# Recognition of a Fusarium chromo domain-containing protein by a minibinder

The target was a chromo domain-containing protein from Fusarium, possibly represented here by a single domain.

Target sequence: MPQKETYSIPPSSSLSDEDADDEDFPFEDARETRIDRHNIHRKTSEVTFWMRYKFAAKGAWFFGWFEEGDVQDRRPELVLDYWTKLGGRCEVTKLKTFRVLRILSEDASKYRIQWIGYDTEKDATMEPKKKINDICPGAVLEWESRDEE

Its site comprised strands bearing aromatic residues (Trp50, Phe62, Phe63) and charged ones (Arg34, Asp36, Arg52), together with a loop containing Ala60 and Trp61.

The starting minibinder had 72 residues: GFTEQELEQFMNMLEGAAPEANEYVRKYRSGTMTPEQIKEIMEKYPDQVELMEEYAEEEREEEEEEERRRRR

The two are predicted to dock like this:
Amino acid sequence: MPQKETYSIPPSSSLSDEDADDEDFPFEDARETRIDRHNIHRKTSEVTFWMRYKFAAKGAWFFGWFEEGDVQDRRPELVLDYWTKLGGRCEVTKLKTFRVLRILSEDASKYRIQWIGYDTEKDATMEPKKKINDICPGAVLEWESRDEE
Amino acid sequence: GFTEQELEQFMNMLEGAAPEANEYVRKYRSGTMTPEQIKEIMEKYPDQVELMEEYAEEEREEEEEEERRRRR
Repeated sequence: MPQKETYSIPPSSSLSDEDADDEDFPFEDARETRIDRHNIHRKTSEVTFWMRYKFAAKGAWFFGWFEEGDVQDRRPELVLDYWTKLGGRCEVTKLKTFRVLRILSEDASKYRIQWIGYDTEKDATMEPKKKINDICPGAVLEWESRDEE
Repeated sequence: GFTEQELEQFMNMLEGAAPEANEYVRKYRSGTMTPEQIKEIMEKYPDQVELMEEYAEEEREEEEEEERRRRR
């Protein structure tokens, strides 16, 4: 697989709410899905995945770049397995800023945080609520609205 | 050269990697592209042609390995 990221990098859609088109994740319905490589946007500490997926055993593959968090929300084992095969997300990416995937629970002063690219049970941390409200207010809104469904 | 399925995959790859190519992908799927136009788009996206060739080779190797295993 060629590792020429400069010309295979699509325009990054790091803000999923800014995609006016469908937030469609067609790999969810696919018979087979693979993560082949990643791209790191160093300024935002965001990762995207180049993925292929197909809907029939003998059908043509489809392809696309997808944000790590969006893939993890839908196919968490794919993301975790990808990093494990490469020797660990921290080792491979060298990223020092972690991004919130979602809030798992809370106590009086803190949220329990699942981080993008990391496991729920082994890697979740308790973070001050003021910190999370500052760095990821969207996760707080999602947490507060969780019972409206 | 690309088989029909490989050409379809190439077009799917352009759709996924190069949004500016979506007009070409639409024309291909509507059946209005000539062989010369297909050659022109492949010349315009040589990195995607190379990537598609890599995927095609990978598939051949996987098929050969599966055939070897079934012989047992």

Binder helix 1 lay against the loop and the aromatic residues, while helix 4 reached both aromatic and charged groups. Each candidate was made from, and compared with, the best design so far, called the reference. All structures and binding effects were model predictions, and experiments might show otherwise.

## 1. D47N/E50D/Y55F/E62M

Predicted binding by D47N/E50D/Y55F/E62M trailed far behind that of the reference. Binder Tyr55 had hydrogen-bonded to target Asp36 and Trp50, and binder Glu62 had formed a salt bridge with target Arg34. Phenylalanine lacks the hydroxyl and methionine the charge, so either loss may have mattered, although no reliable complex emerged to show it.

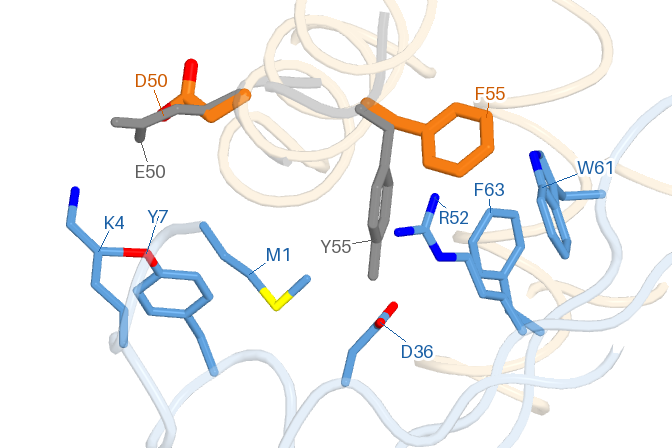
Y55F and E50D near target Tyr7, Asp36 and Arg52, with old side chains gray, new ones orange and target residues blue. Each close-up shows one of several predicted models, with close polar atoms joined by dashes; a bond that most other predictions lack is treated as absent in the text.

## 2. P19L/Q48A/L51Y/E58K

P19L/Q48A/L51Y/E58K amounted to a severe downgrade in computed binding, and its position on the target was uncertain. Binder Glu58 had paired with target Arg52, which a lysine would tend to repel. Tyrosine may also have crowded the place where binder Leu51 had rested on target Trp50.

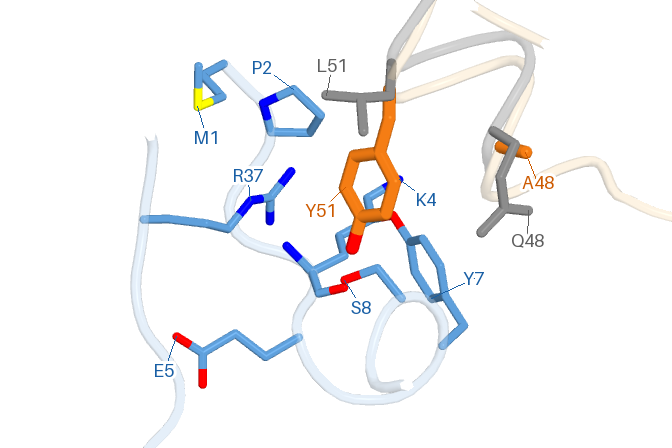
L51Y and Q48A with target Tyr7, Ser8 and Arg37.

## 3. Q9T/N12R/E50L/L51E

With Q9T/N12R/E50L/L51E, recognition was predicted to deteriorate sharply. Binder Gln9 and Asn12 had both hydrogen-bonded to the backbone of target Trp61. Such bonds depend on reach and direction, which a shorter threonine and a longer arginine might not reproduce. L51E also put a charge at a hydrophobic contact. No dependable structure distinguished these explanations.

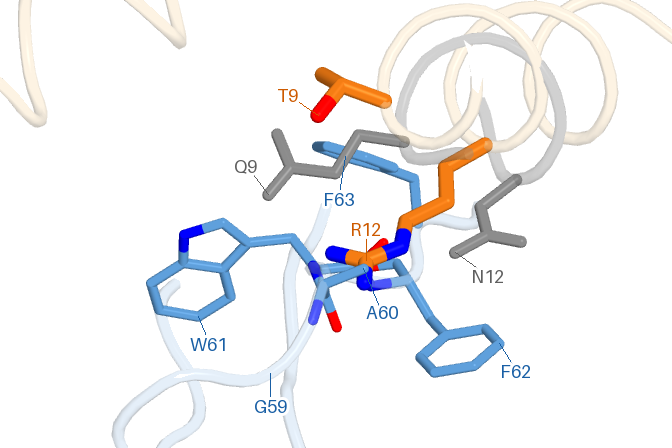
N12R and Q9T beside target Ala60, Trp61 and Phe62.

## 4. E8Y/N12L/E54M/Y55R

Modelled binding by E8Y/N12L/E54M/Y55R fell far short of the reference, leaving the new contacts unresolved. Leucine could not supply the side-chain hydrogen bond of binder Asn12. Arginine at binder position 55 removed a ring that had lain against target Arg52 and Phe63, and perhaps brought like charges together.

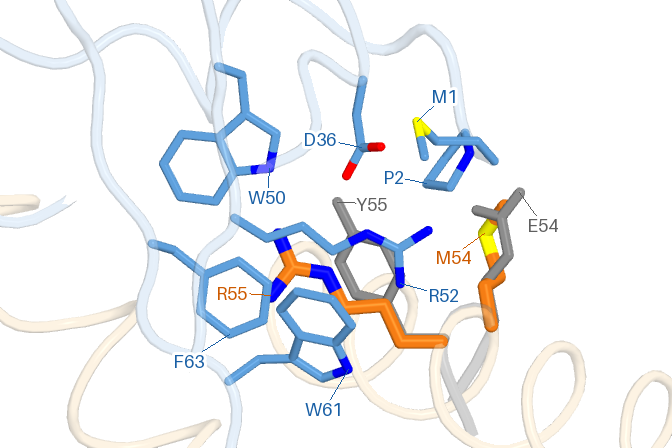
Y55R and E54M with target Asp36, Trp50 and Arg52.

## 5. Q48K/E54H

Q48K/E54H was a large downgrade in predicted binding and gave no trustworthy complex. Binder Gln48 had only grazed target Tyr7 and Ser8, and binder Glu54 had no lasting partner, so the contacts did not explain the result.

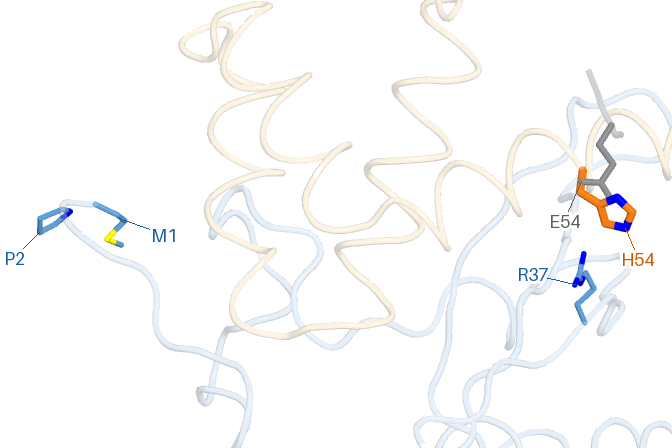
E54H near target Met1, Pro2 and Arg37.

## 6. Q5F/N12T/D47E/E58V

After Q5F/N12T/D47E/E58V, computed recognition declined steeply, and the binder could not be placed reliably. Valine could not preserve the salt bridge from binder Glu58 to target Arg52. Threonine at binder position 12 may also have been too short to reach the backbone of target Trp61.

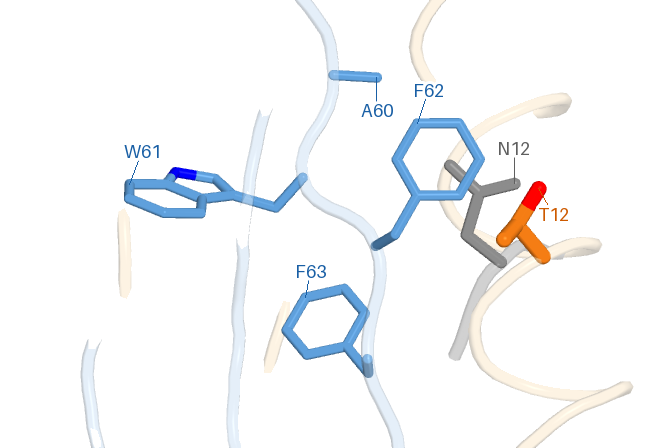
N12T beside target Trp61, Phe62 and Phe63.

## 7. G16A/A17S

Predicted binding by G16A/A17S surpassed that of the reference. Binder Gly16 had only skimmed the aromatic surface, whereas Ala16 settled against target Trp50 and Phe63, and binder Ser17 kept the Trp50 contact of its predecessor. Elsewhere, binder Asn12 gained contact with target Phe63, and binder Glu58 and Glu59 gained salt bridges to target Arg34 and Lys54, respectively.

The added methyl group plausibly filled a small gap, and alanine also favors a helix more than glycine does, though neither edit was tested alone. Both were carried forward in the new reference.

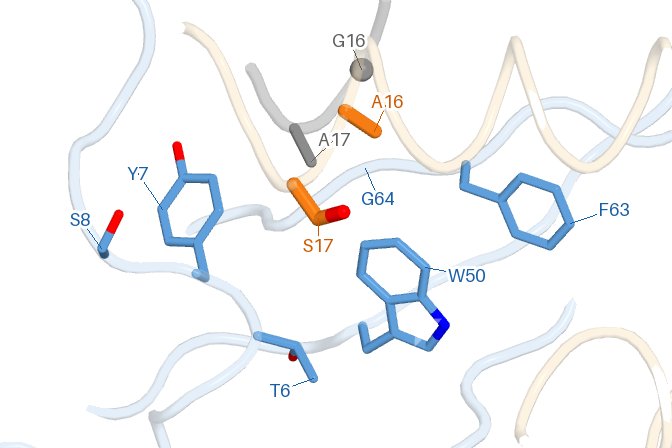
G16A and A17S with target Trp50, Phe63 and Gly64.

## 8. Q5S/A16F/L51F/Y55F

Q5S/A16F/L51F/Y55F represented a major setback for modelled binding, with no well-defined complex. Binder Ala16 and Leu51 had both touched target Trp50, and two phenyl rings may have overfilled that space. The hydroxyl of binder Tyr55 was again removed.

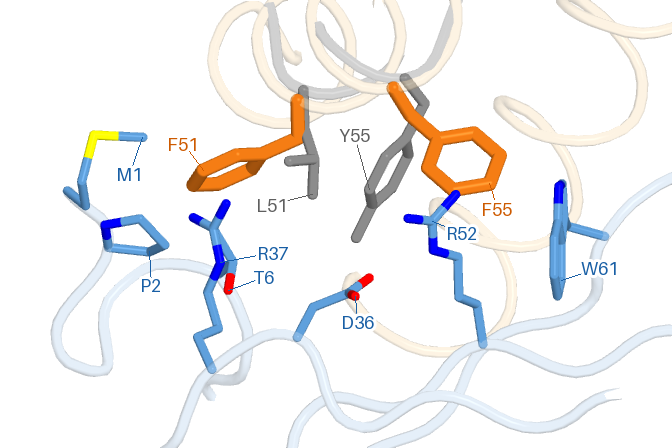
Y55F and L51F with target Asp36, Arg37 and Arg52.

## 9. Q9Y/A16H

With Q9Y/A16H, recognition was expected to worsen greatly. Binder Gln9 had hydrogen-bonded to the backbone of target Trp61, and binder Ala16 had fitted against target Trp50 and Phe63. Bulky rings may have disrupted either contact, but their placement remained uncertain.

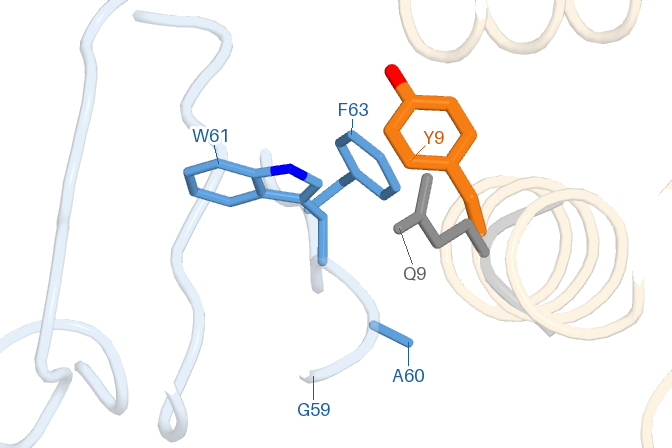
Q9Y beside target Ala60, Trp61 and Phe63.

## 10. Q5V/M13I/T34S/E59D

Computed binding by Q5V/M13I/T34S/E59D exceeded that of the reference. Binder Val5 met target Ala60, as glutamine had, but with a wholly nonpolar side chain suited to a methyl partner. Binder Ile13 retained methionine's contact with target Phe63 and gave up that with Trp50. Binder Asp59 kept the hydrogen bond to target Trp61 but lost the salt bridge to Lys54, while Ser34, in a binder loop, remained without a steady partner.

These positions gained no new partners, so the contacts did not readily explain the improvement, and no single edit could be credited. All four passed into the new reference.

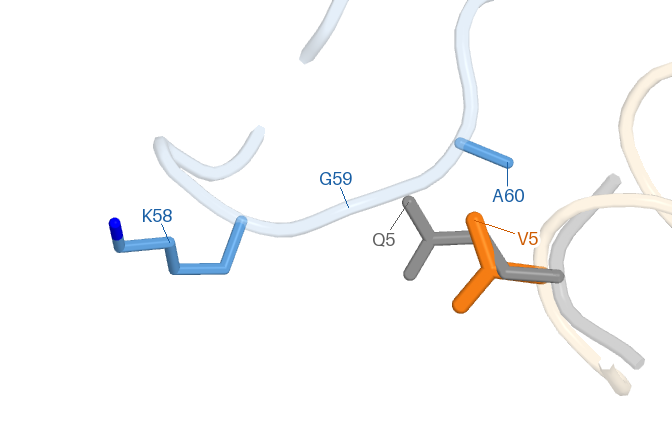
Q5V beside target Lys58, Gly59 and Ala60.

## 11. A16M/L51Y/E62L/E63Q

A16M/L51Y/E62L/E63Q was a steep downgrade in predicted binding, and no convincing arrangement was found. Larger residues at binder positions 16 and 51 may again have crowded target Trp50, while leucine could not pair with target Arg34 as binder Glu62 had. Binder Glu63 had merely brushed target Lys58.

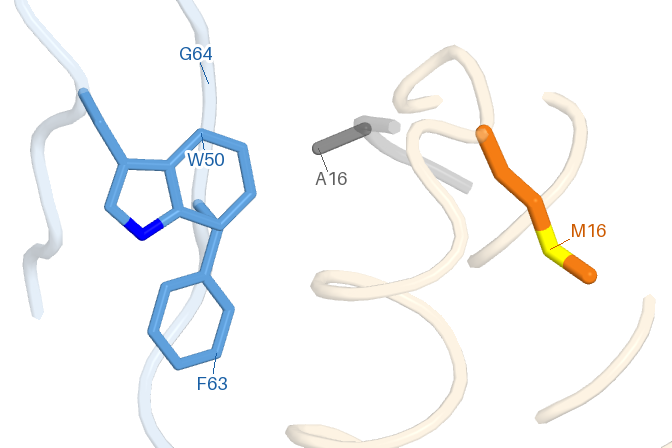
A16M with target Trp50, Phe63 and Gly64.

## 12. I13G/L51I/Y55W/D59E

Once I13G/L51I/Y55W/D59E was made, modelled recognition deteriorated severely and the interface became indeterminate. Glycine removed the side chain with which binder Ile13 had met target Phe63, and may have loosened helix 1. Tryptophan probably could not match the hydrogen-bond geometry of binder Tyr55. D59E simply restored a residue that earlier references had accommodated.

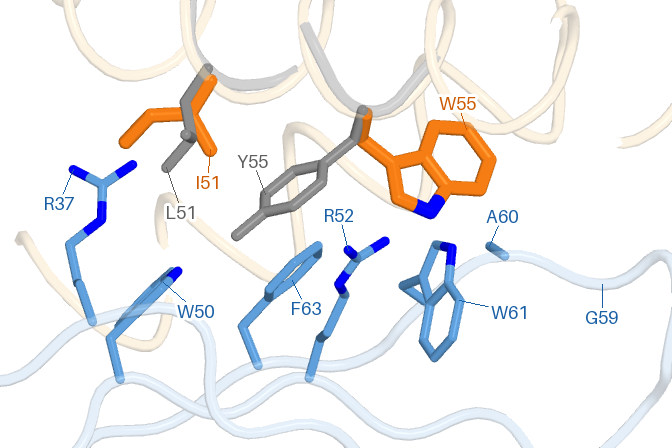
Y55W and L51I with target Trp50, Arg52 and Phe63.

## 13. I13M/A16G

Predicted binding by I13M/A16G, which restored two starting residues, trailed that of the reference. Binder Met13 regained contact with target Trp50, but binder Gly16 lost alanine's packing against target Trp50 and Phe63, instead making a backbone hydrogen bond to target Ser12. The salt bridge between binder Glu58 and target Arg34 also disappeared. The result was consistent with a useful methyl group at position 16, without isolating it.

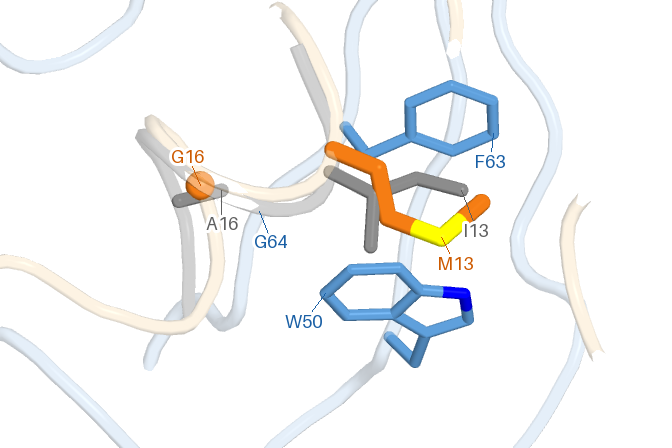
A16G and I13M with target Trp50, Phe63 and Gly64.

## 14. N12D/S17Y/Y55F/E58K

N12D/S17Y/Y55F/E58K amounted to a heavy loss in computed binding and yielded no credible complex. Binder Glu58 had bridged target Arg34 and Arg52, making charge reversal a plausible cause. The binder also lost the Asn12 amide and Tyr55 hydroxyl and gained bulk beside target Trp50, any of which could have contributed.

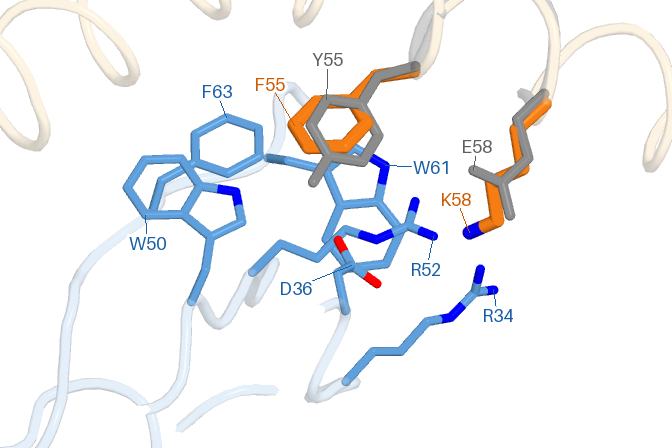
Y55F and E58K with target Arg34, Asp36 and Arg52.

## 15. E8H/Y55W/D59W/E62R

With E8H/Y55W/D59W/E62R, recognition was predicted to be far poorer. Large indole rings replaced binder Tyr55 and Asp59, both of which had hydrogen-bonded to the target, and arginine replaced an acidic partner of target Arg34. Crowding and repulsion were reasonable inferences, although the bound geometry was unresolved.

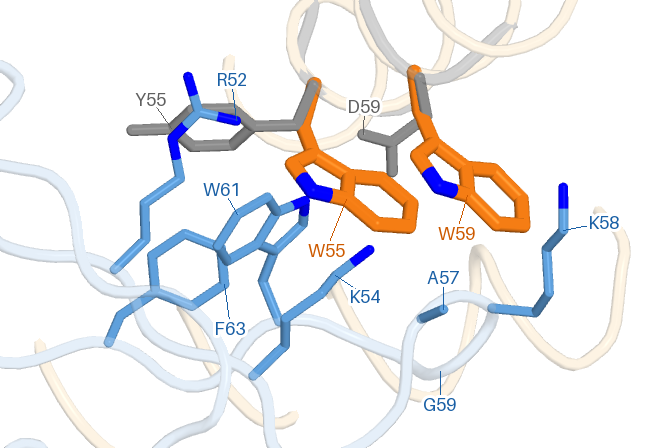
Y55W and D59W with target Arg52, Lys54 and Trp61.

## 16. A16E/E58R/D59N/E62Q

Modelled binding by A16E/E58R/D59N/E62Q lagged far behind the reference, without a secure placement. Binder helix 4 lost three acidic groups, including both partners of the target arginines, which probably spoiled its charge complementarity. A16E also introduced a carboxylate where a methyl group had met target Trp50 and Phe63.

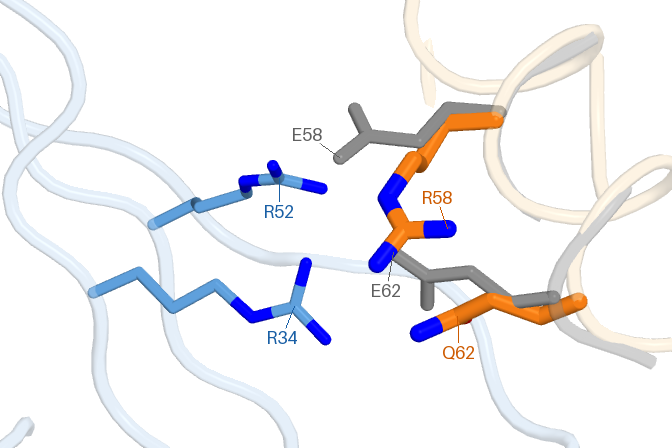
E58R and E62Q with target Arg34 and Arg52.

## What the target asked of a binder

The best design was candidate 10, which carried Q5V/M13I/G16A/A17S/T34S/E59D relative to the start. Its predicted binding was far better than that of the starting design, and its interface was modelled with confidence.

Final sequence: GFTEVELEQFMNILEASAPEANEYVRKYRSGTMSPEQIKEIMEKYPDQVELMEEYAEEDREEEEEEERRRRR

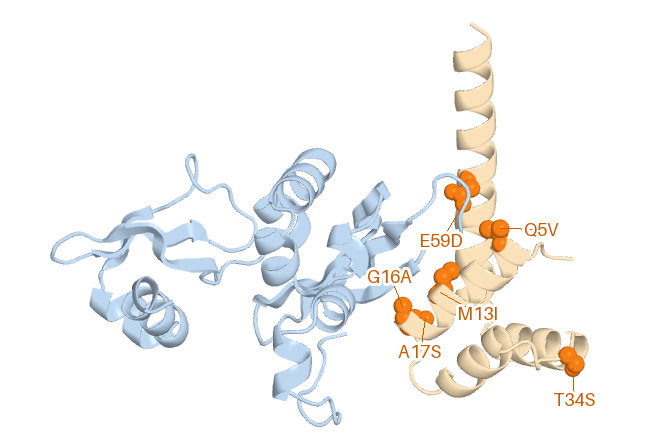
The final complex, with the target pale blue, the binder pale orange and side chains that differ from the start as orange spheres.

On binder helix 1, the predictions favored compact nonpolar residues: Val5 against target Ala60, Ile13 against target Phe63, and Ala16 against target Trp50 and Phe63, with a small Ser17 alongside. The amides of binder Gln9 and Asn12 held the backbone of target Trp61.

On binder helix 4, they favored Leu51 against target Trp50, and Tyr55, which combined ring packing with hydrogen bonds to target Asp36 and Trp50. Acidic binder residues completed the interface: Glu58 paired with target Arg34 and Arg52, Glu62 paired with target Arg34, and Asp59 hydrogen-bonded to target Trp61.

The predictions disfavored candidates with glycine or a large residue at binder position 16, replacements of Gln9, Asn12, Leu51 or Tyr55, or loss of negative charge at 58 or 62. Even the peripheral pair Q48K/E54H fared badly. Because edits always came in groups, each positional preference remained an inference, but together they pointed to a close fit over the aromatic surface, preserved hydrogen bonds and acidic side chains facing the target's arginines.